Client: What surface does this nanobody cover on its target, an IrrE N-terminal-like domain-containing protein from Clostridia?

The target is: MTYIREAEKIANKYNTRNPVEIAKNMDISVVYLPFDELYGMACSLGKYRLIGVNSGLDEPIQRLVIAHELGHFVLHPEGNFFFILNETMFYSKFEYQANMFAIGLCYGEEVARYDYVREIASGKIENLCKIL

The starting binder is: QVQLQESGGGLVQAGGSLRLSCAASAAISRAVFVGWYRQAPGKERAAAAAAIGSSYTLAADSVKGRFTISRDNAKNTVYLQMNSLKPEDTAVYYCAAIWYGRGGQPYWGQGTQVTVSS

Modelled complex:
Amino acid sequence: MTYIREAEKIANKYNTRNPVEIAKNMDISVVYLPFDELYGMACSLGKYRLIGVNSGLDEPIQRLVIAHELGHFVLHPEGNFFFILNETMFYSKFEYQANMFAIGLCYGEEVARYDYVREIASGKIENLCKIL
Amino acid sequence: QVQLQESGGGLVQAGGSLRLSCAASAAISRAVFVGWYRQAPGKERAAAAAAIGSSYTLAADSVKGRFTISRDNAKNTVYLQMNSLKPEDTAVYYCAAIWYGRGGQPYWGQGTQVTVSS
């Protein structure tokens, strides 16, 4: 609930649902790197905020990864987060919230409230590309 | 479980250089993130420089162009080259690293003192 509402606030604030444009407006650097074991990462270095995105992913998946990592900066500002490739289960409450934030940001609050979407948000991020 | 040990700190005059070393007990070539943080008296620990993956590096604005992070995989060591040092660079410097296969949490060293006199 709260994480979906926060995504809607961000979309309204910057008048876009495009996570690349939102990162730019938030002064968050997006870099594309050949990660072997990650979808992406969110980290802070002093006042620099950085999203690393796996350069080997298809563009629609990269977009969702960026939205996921934006969720960490909005919902979990104290930390560094690593979105692990091929993880079979989400035990971290934070990673689930970041996925729900990404769905709310990219697809809107109404879509994010459907029960089947919440089930998909517990699985692989590639499945989120097929919601619509 | 992973040990990080900093060395190379000390007293240096303004304008001088120091090279900090951070020896790791796990293969640094497998670290997804390595970074140097610093904590000045009365202030919070803040990031100074980082390397992400094999080739991407960045530094905080206050040290940009003066500090360079690097790693030597054969020696399992991370370096911070600090040039053109200023009194405001005085701090305890901490090495940090993250290995994907070790739970994703950062490992920290004990810190090494750098003091820059005017």
């Amino acid at each position: 609930m709260t994480y979906i509402r926060e995504a809607e606030k961000i979309a309204n604030k910057y008048n876009t649902r495009n996570p690349v444009e939102i990162a730019k407006n938030m002064d968050i650097s997006v870099v594309y790197l050949p990660f072997d074991e990650l979808y992406g990462m969110a980290c802070s270095l002093g006042k620099y905020r950085l999203i690393g995105v796996n350069s080997g992913l298809d563009e629609p998946i990269q977009r969702l990864v960026i939205a996921h990592e934006l969720g960490h900066f909005v919902l979990h500002p104290e930390g560094n987060f690593f979105f692990i490739l091929n993880e079979t289960m989400f035990y971290s409450k934070f990673e689930y919230q970041a996925n729900m934030f990404a769905i709310g940001l990219c697809y809107g609050e109404e879509v994010a409230r459907y029960d089947y979407v919440r089930e998909i948000a517990s699985g692989k991020i590639e499945n989120l590309c097929k919601i619509l | 479980q992973v040990q990080l040990q900093e060395s190379g700190g000390g007293l240096v005059q303004a304008g001088g250089s120091l090279r900090l070393s951070c020896a790791a007990s796990a293969a640094i070539s497998r670290a997804v993130f390595v970074g140097w943080y610093r904590q000045a008296p009365g202030k919070e620990r803040a990031a100074a420089a980082a390397a992400i993956g094999s080739s991407y590096t960045l530094a905080a604005d206050s040290v940009k162009g003066r500090f360079t992070i690097s790693r030597d995989n054969a020696k399992n060591t991370v370096y911070l080259q600090m040039n053109s040092l200023k009194p405001e660079d005085t701090a305890v410097y901490y090495c940090a690293a993250i290995w994907y296969g070790r739970g994703g949490q950062p490992y920290w060293g004990q810190g090494t003192q750098v003091t820059v006199s005017s």

Consultant: It covers a largely hydrophobic patch of strands, including target V31, L33, M41, L45, L50 and F82, and a loop carrying the acidic E37. Every structure here, and every gain, loss or tie, is computed rather than measured. Numbering is sequential along each chain, with no antibody scheme. Each variant is built on and compared with the reference, the best design so far.

Client: Is this binder improved by V32I with I52Q?

Consultant: It appears not; predicted binding worsens. In the reference, V32 in CDR1 rests against target F35 and F82, and I52 in CDR2 against target L33, M41 and L50. The variant has no reliable pose. A polar glutamine may suit that greasy patch poorly, but either mutation could be responsible.

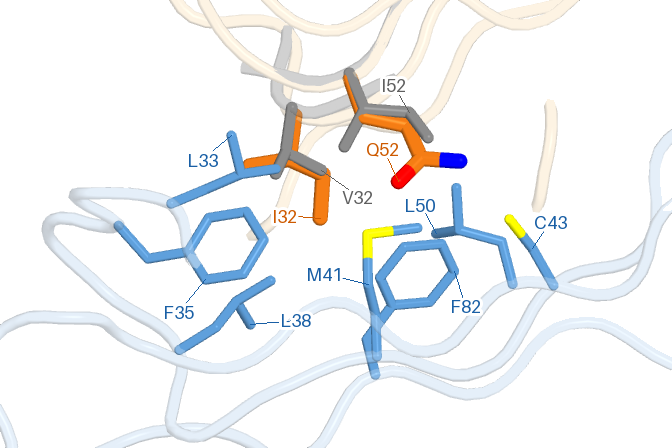
V32I and I52Q overlaid on the reference pose, with old side chains gray, new ones orange, and target residues, including L33, F35, M41 and F82, blue. Each close-up shows one of several predicted models, with close polar atoms joined by dashes; a bond that most other predictions lack is treated as absent in the text.

Client: Describe the change in predicted affinity from F33L with Y56R.

Consultant: Predicted affinity falls. Binder F33 in CDR1 only grazes target M41 and C43, whereas Y56 in CDR2 lies on target V31, L33 and L50. Putting a charge on those nonpolar side chains is a plausible cost, though the variant cannot be placed with confidence.

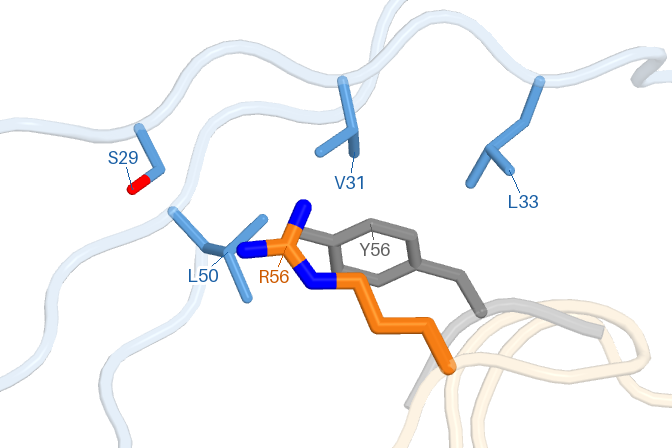
Y56R beside target S29, V31, L33 and L50.

Client: I'm deciding whether to order the R30F, A50G variant. Does it bind better or worse than the reference?

Consultant: Worse; binding is predicted to drop. R30 in CDR1 forms a salt bridge with target E37, and A50 in CDR2 touches target L45. The new pose is uncertain, but phenylalanine cannot pair with a charge and glycine lacks alanine's methyl group, so either loss may matter.

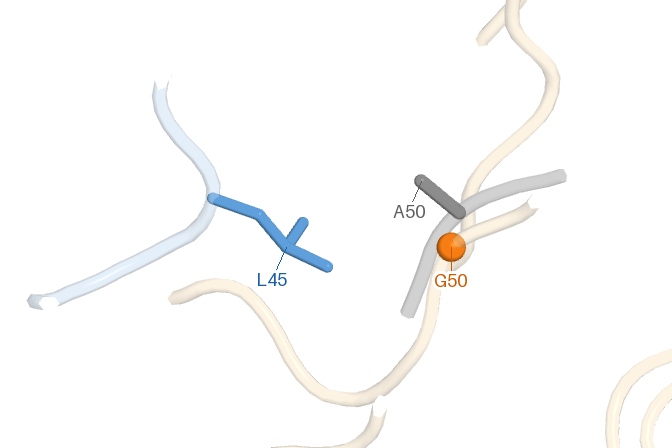
A50G beside target L45.

Client: Does combining A50K, A59G and G104A represent an improvement?

Consultant: No; modelled binding is neither better nor worse. A59 in CDR2 skims target L45 and Y48, and G104 in CDR3 skims target F82, so they may have little to lose. Without a dependable pose, the tolerance of lysine at binder position 50 goes unexplained.

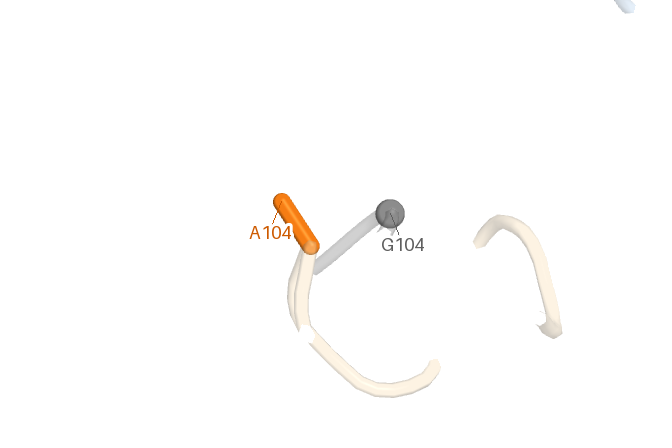
G104A overlaid on the reference pose, with no target residue near enough to draw.

Client: Does V32K with A59F weaken the interaction?

Consultant: Yes, it weakens the predicted interaction. Lysine brings a charge to where binder V32 meets the rings of target F35 and F82, and phenylalanine adds bulk at a marginal contact. Either could be unfavorable, and no clear pose emerges to separate them.

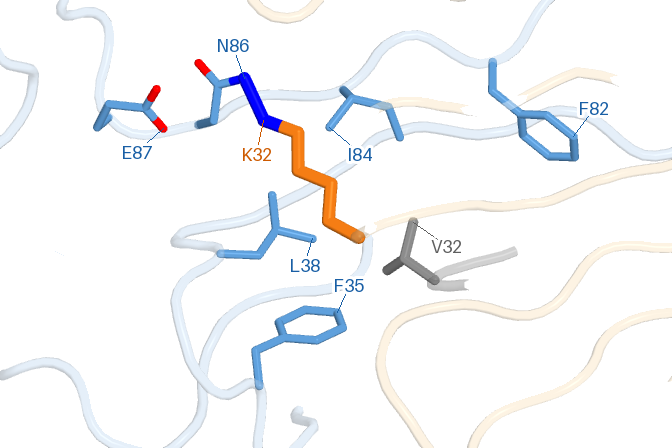
V32K among target F35, L38, F82 and I84.

Client: Assume I98N is introduced. Is binding predicted to drop?

Consultant: No, it's predicted to stay level. I98 in CDR3 leans on target F82, and asparagine does too. The pose shifts, bringing binder V32 against target L38 and letting binder Y37 hydrogen-bond to target N80, which may offset the loss of hydrophobic surface. The starting design remains the reference.

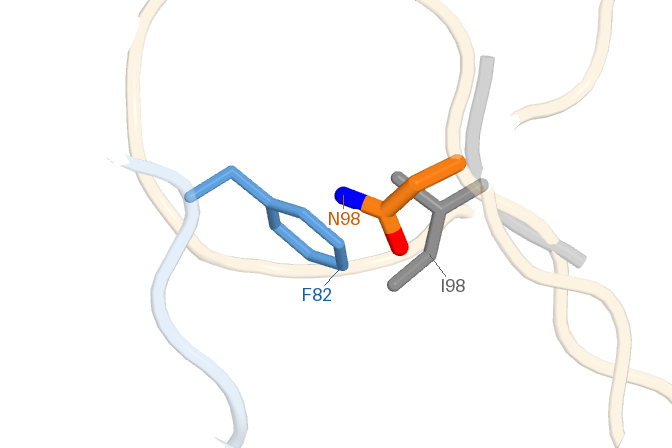
I98N beside target F82.

Client: Is the binder improved by I52Q with Y100F?

Consultant: It appears not; computed binding worsens, with no trustworthy pose. Y100 in CDR3 lies against target E37 and L38, and phenylalanine keeps its ring without the hydroxyl. Both variants containing I52Q fare worse, which suggests that position prefers a hydrophobic side chain, although neither isolates it.

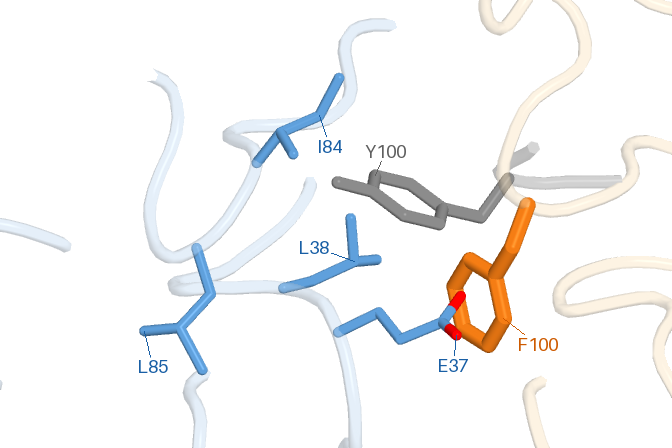
Y100F overlaid on the reference pose, near target E37, L38, I84 and L85.

Client: How does predicted affinity change with I98P?

Consultant: Predicted affinity holds steady. The pose is too uncertain to say whether proline keeps the contact with target F82, but isoleucine itself seems dispensable here.

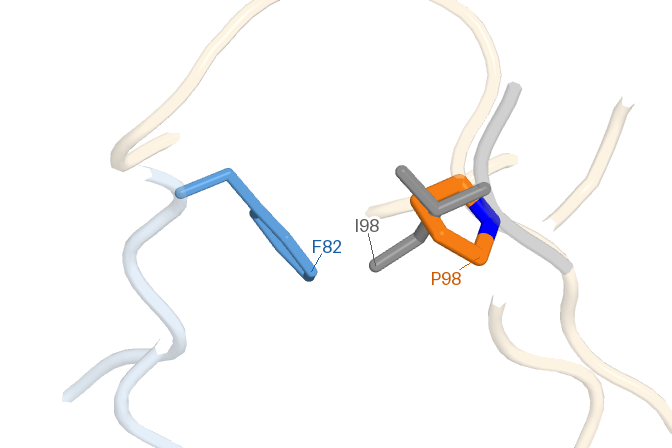
I98P overlaid on the reference pose, beside target F82.

Client: I'm considering ordering A59M with I98V. Better or worse than the reference?

Consultant: Neither; it's predicted to be about the same. The new contacts are unresolved, but binder A59 has only a glancing role, and valine is a conservative replacement beside target F82. None of the mutations so far is kept.

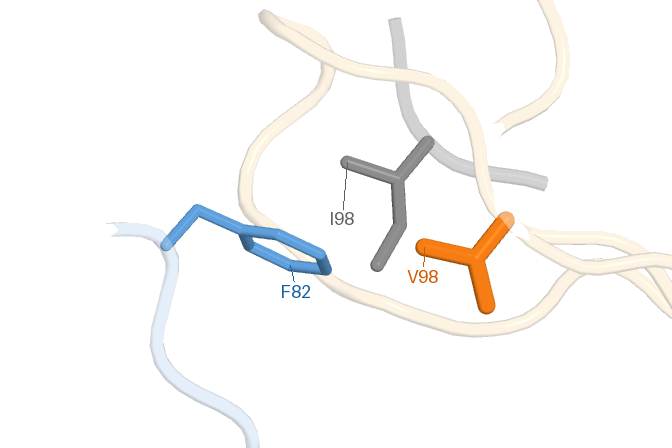
I98V beside target F82.

Client: Does the F33L, L58F, G101R variant represent an improvement?

Consultant: Yes, a large predicted improvement, and it becomes the reference. In CDR2, F58 keeps leucine's contact with target L45 and extends to target Y48. In CDR3, R101 forms a salt bridge with target E37, where glycine has no steady contact. Binder L33 stays peripheral, brushing target C43 and L45. The broader ring and the charge pair probably help, but the pose also shifts, and no single mutation can take the credit.

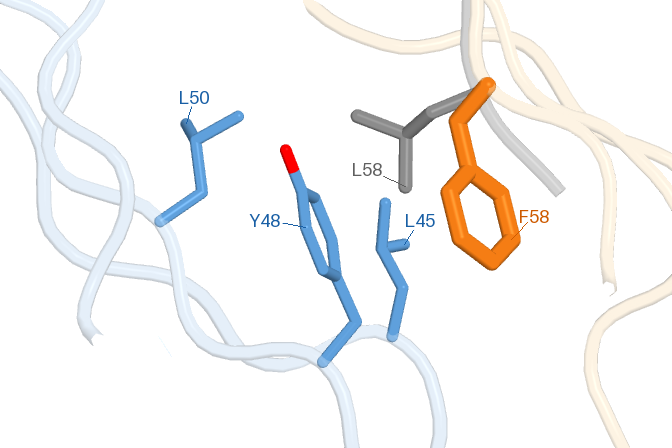
L58F beside target L45, Y48 and L50.

Client: Does G104P with Q105E weaken the interaction?

Consultant: No, the modelled interaction tightens, and both are carried forward. Proline turns glycine's faint touch on target F82 into real packing and may stiffen CDR3. Binder position 105 has no steady contact before or after. Meanwhile, binder I52 loses its packing against target L33, and binder Y100 against target E37, so the contacts explain the gain only partly.

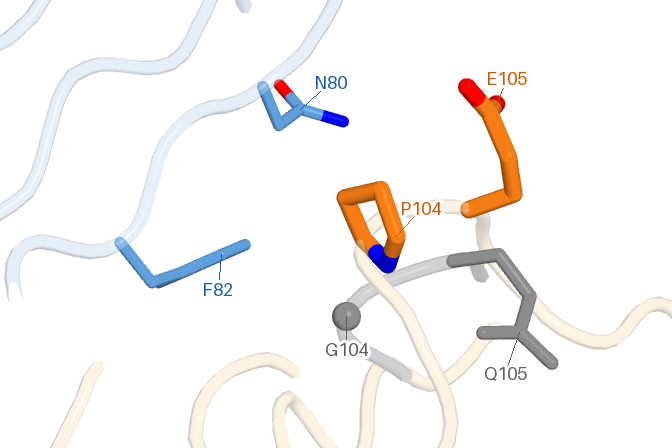
G104P and Q105E with target N80 and F82.

Client: Suppose Y100N is introduced. Is binding predicted to drop?

Consultant: Yes, it's predicted to drop sharply, so the reference stands. Binder Y100 hydrogen-bonds to target E37 and nestles against target L38, F82 and I84. The variant has no convincing pose; asparagine is probably too short and polar to cover that hydrophobic cluster.

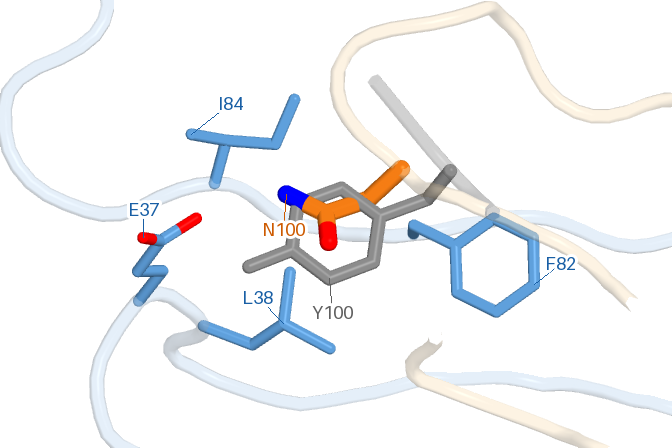
Y100N among target E37, L38, F82 and I84.

Client: Is the binder improved by P106R?

Consultant: It appears not; predicted binding worsens, and proline stays. P106 in CDR3 hardly reaches target N80, while arginine hydrogen-bonds to the backbone of target S44. That added bond doesn't explain a loss. Perhaps proline's rigidity helps shape the loop.

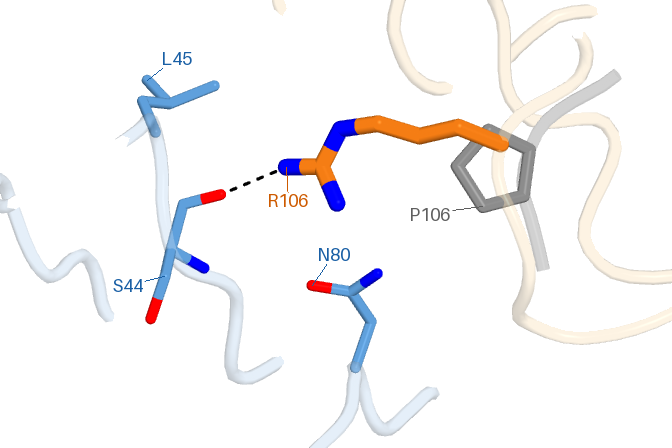
P106R near target S44, L45 and N80.

Client: Describe what L33I with Y56F does to predicted affinity.

Consultant: Predicted affinity holds steady, and neither is kept. Binder I33 settles against target M41, C43 and F82, a closer fit than leucine's, while F56 retains tyrosine's packing with target V31, L33 and L50. The ring seems to matter more than the hydroxyl, and extra contacts need not bring a gain.

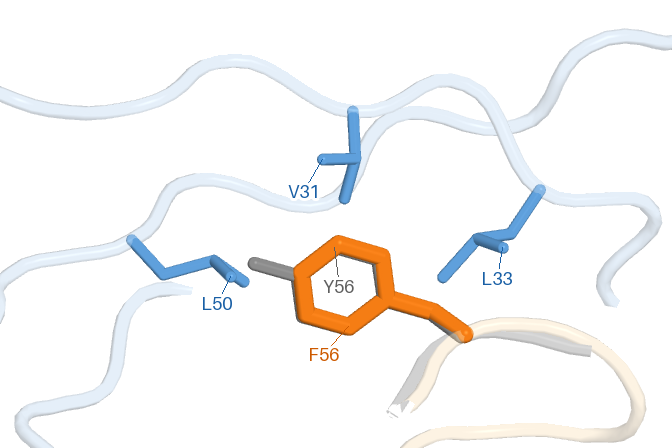
Y56F beside target V31, L33 and L50.

Client: If I order I98N on the current reference, should it bind better or worse?

Consultant: Better; predicted binding improves, making this the reference. Asparagine keeps the contact with target F82 and adds packing and a hydrogen bond with target N80. Binder L33 now presses on target C43 and N80, and binder R30 replaces R101 in the salt bridge with target E37, while binder P104 loses its packing against target F82. The same mutation is neutral in the starting design, so its value apparently depends on the surrounding residues.

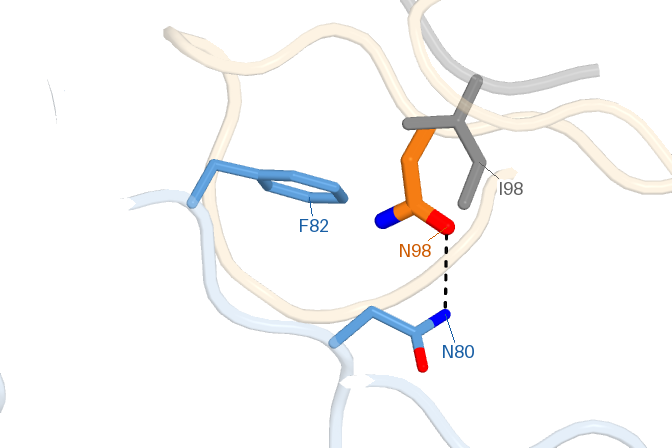
I98N beside target N80 and F82.

Client: Does Y100L with E105S represent an improvement?

Consultant: Yes, a predicted improvement, and both are kept. Leucine gives up tyrosine's hydrogen bond to target E37 and its contact with I84, but still sits against target E37, L38 and F82. Unlike asparagine, it preserves hydrophobic bulk, which may be what this position needs. Serine removes a negative charge and, like glutamate, makes no steady contact. The contacts don't account for the gain, which could come from either mutation.

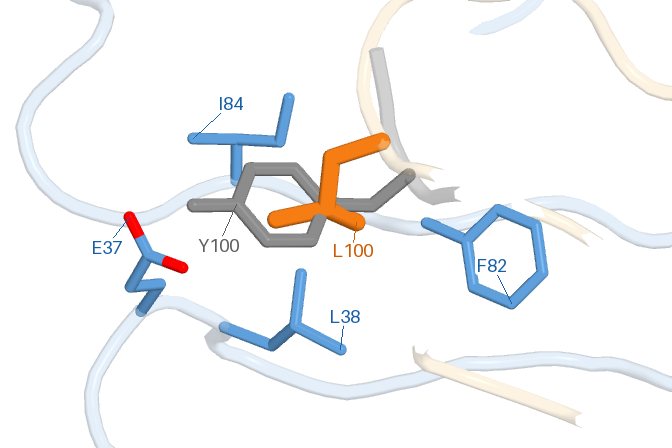
Y100L among target E37, L38, F82 and I84.

Client: Which design is best overall?

Consultant: The one carrying F33L, L58F, I98N, Y100L, G101R, G104P and Q105S. It is predicted to bind far better than the start, with a confidently modelled interface.

Its sequence is: QVQLQESGGGLVQAGGSLRLSCAASAAISRAVLVGWYRQAPGKERAAAAAAIGSSYTFAADSVKGRFTISRDNAKNTVYLQMNSLKPEDTAVYYCAANWLRRGPSPYWGQGTQVTVSS

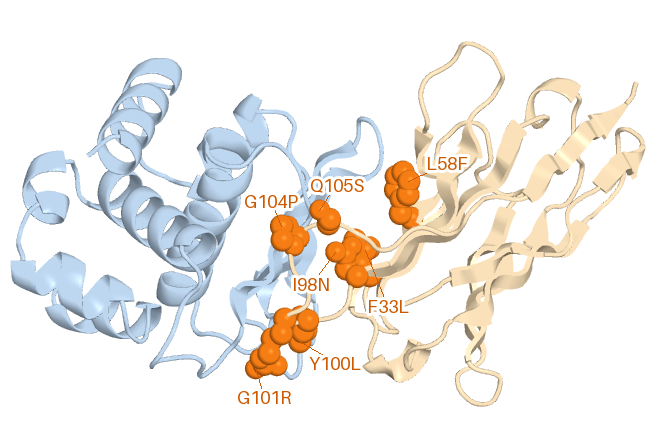
The whole final complex, with the target pale blue, the binder pale orange and side chains that differ from the start as orange spheres.

Client: What does this target want from a binder?

Consultant: The predictions favor hydrophobic coverage of the strands. That means binder I52 on target L33, F35 and M41, an aromatic ring at 56 on target V31, L33 and L50, and phenylalanine at 58 on target L45 and Y48. Around target F82, they favor binder V32 and a sizeable hydrophobic side chain at 100.

Polar groups are favored where they have partners. In the final model, target N80 hydrogen-bonds with binder N98 and, backbone to backbone, with binder P104. Binder R101 lies on target I84 and pairs with target E87.

The predictions argue against a small polar residue at binder position 100 and arginine in place of P106. Less certainly, because those mutations come paired with others, they also disfavor glutamine at 52 and positive charges at 32 or 56.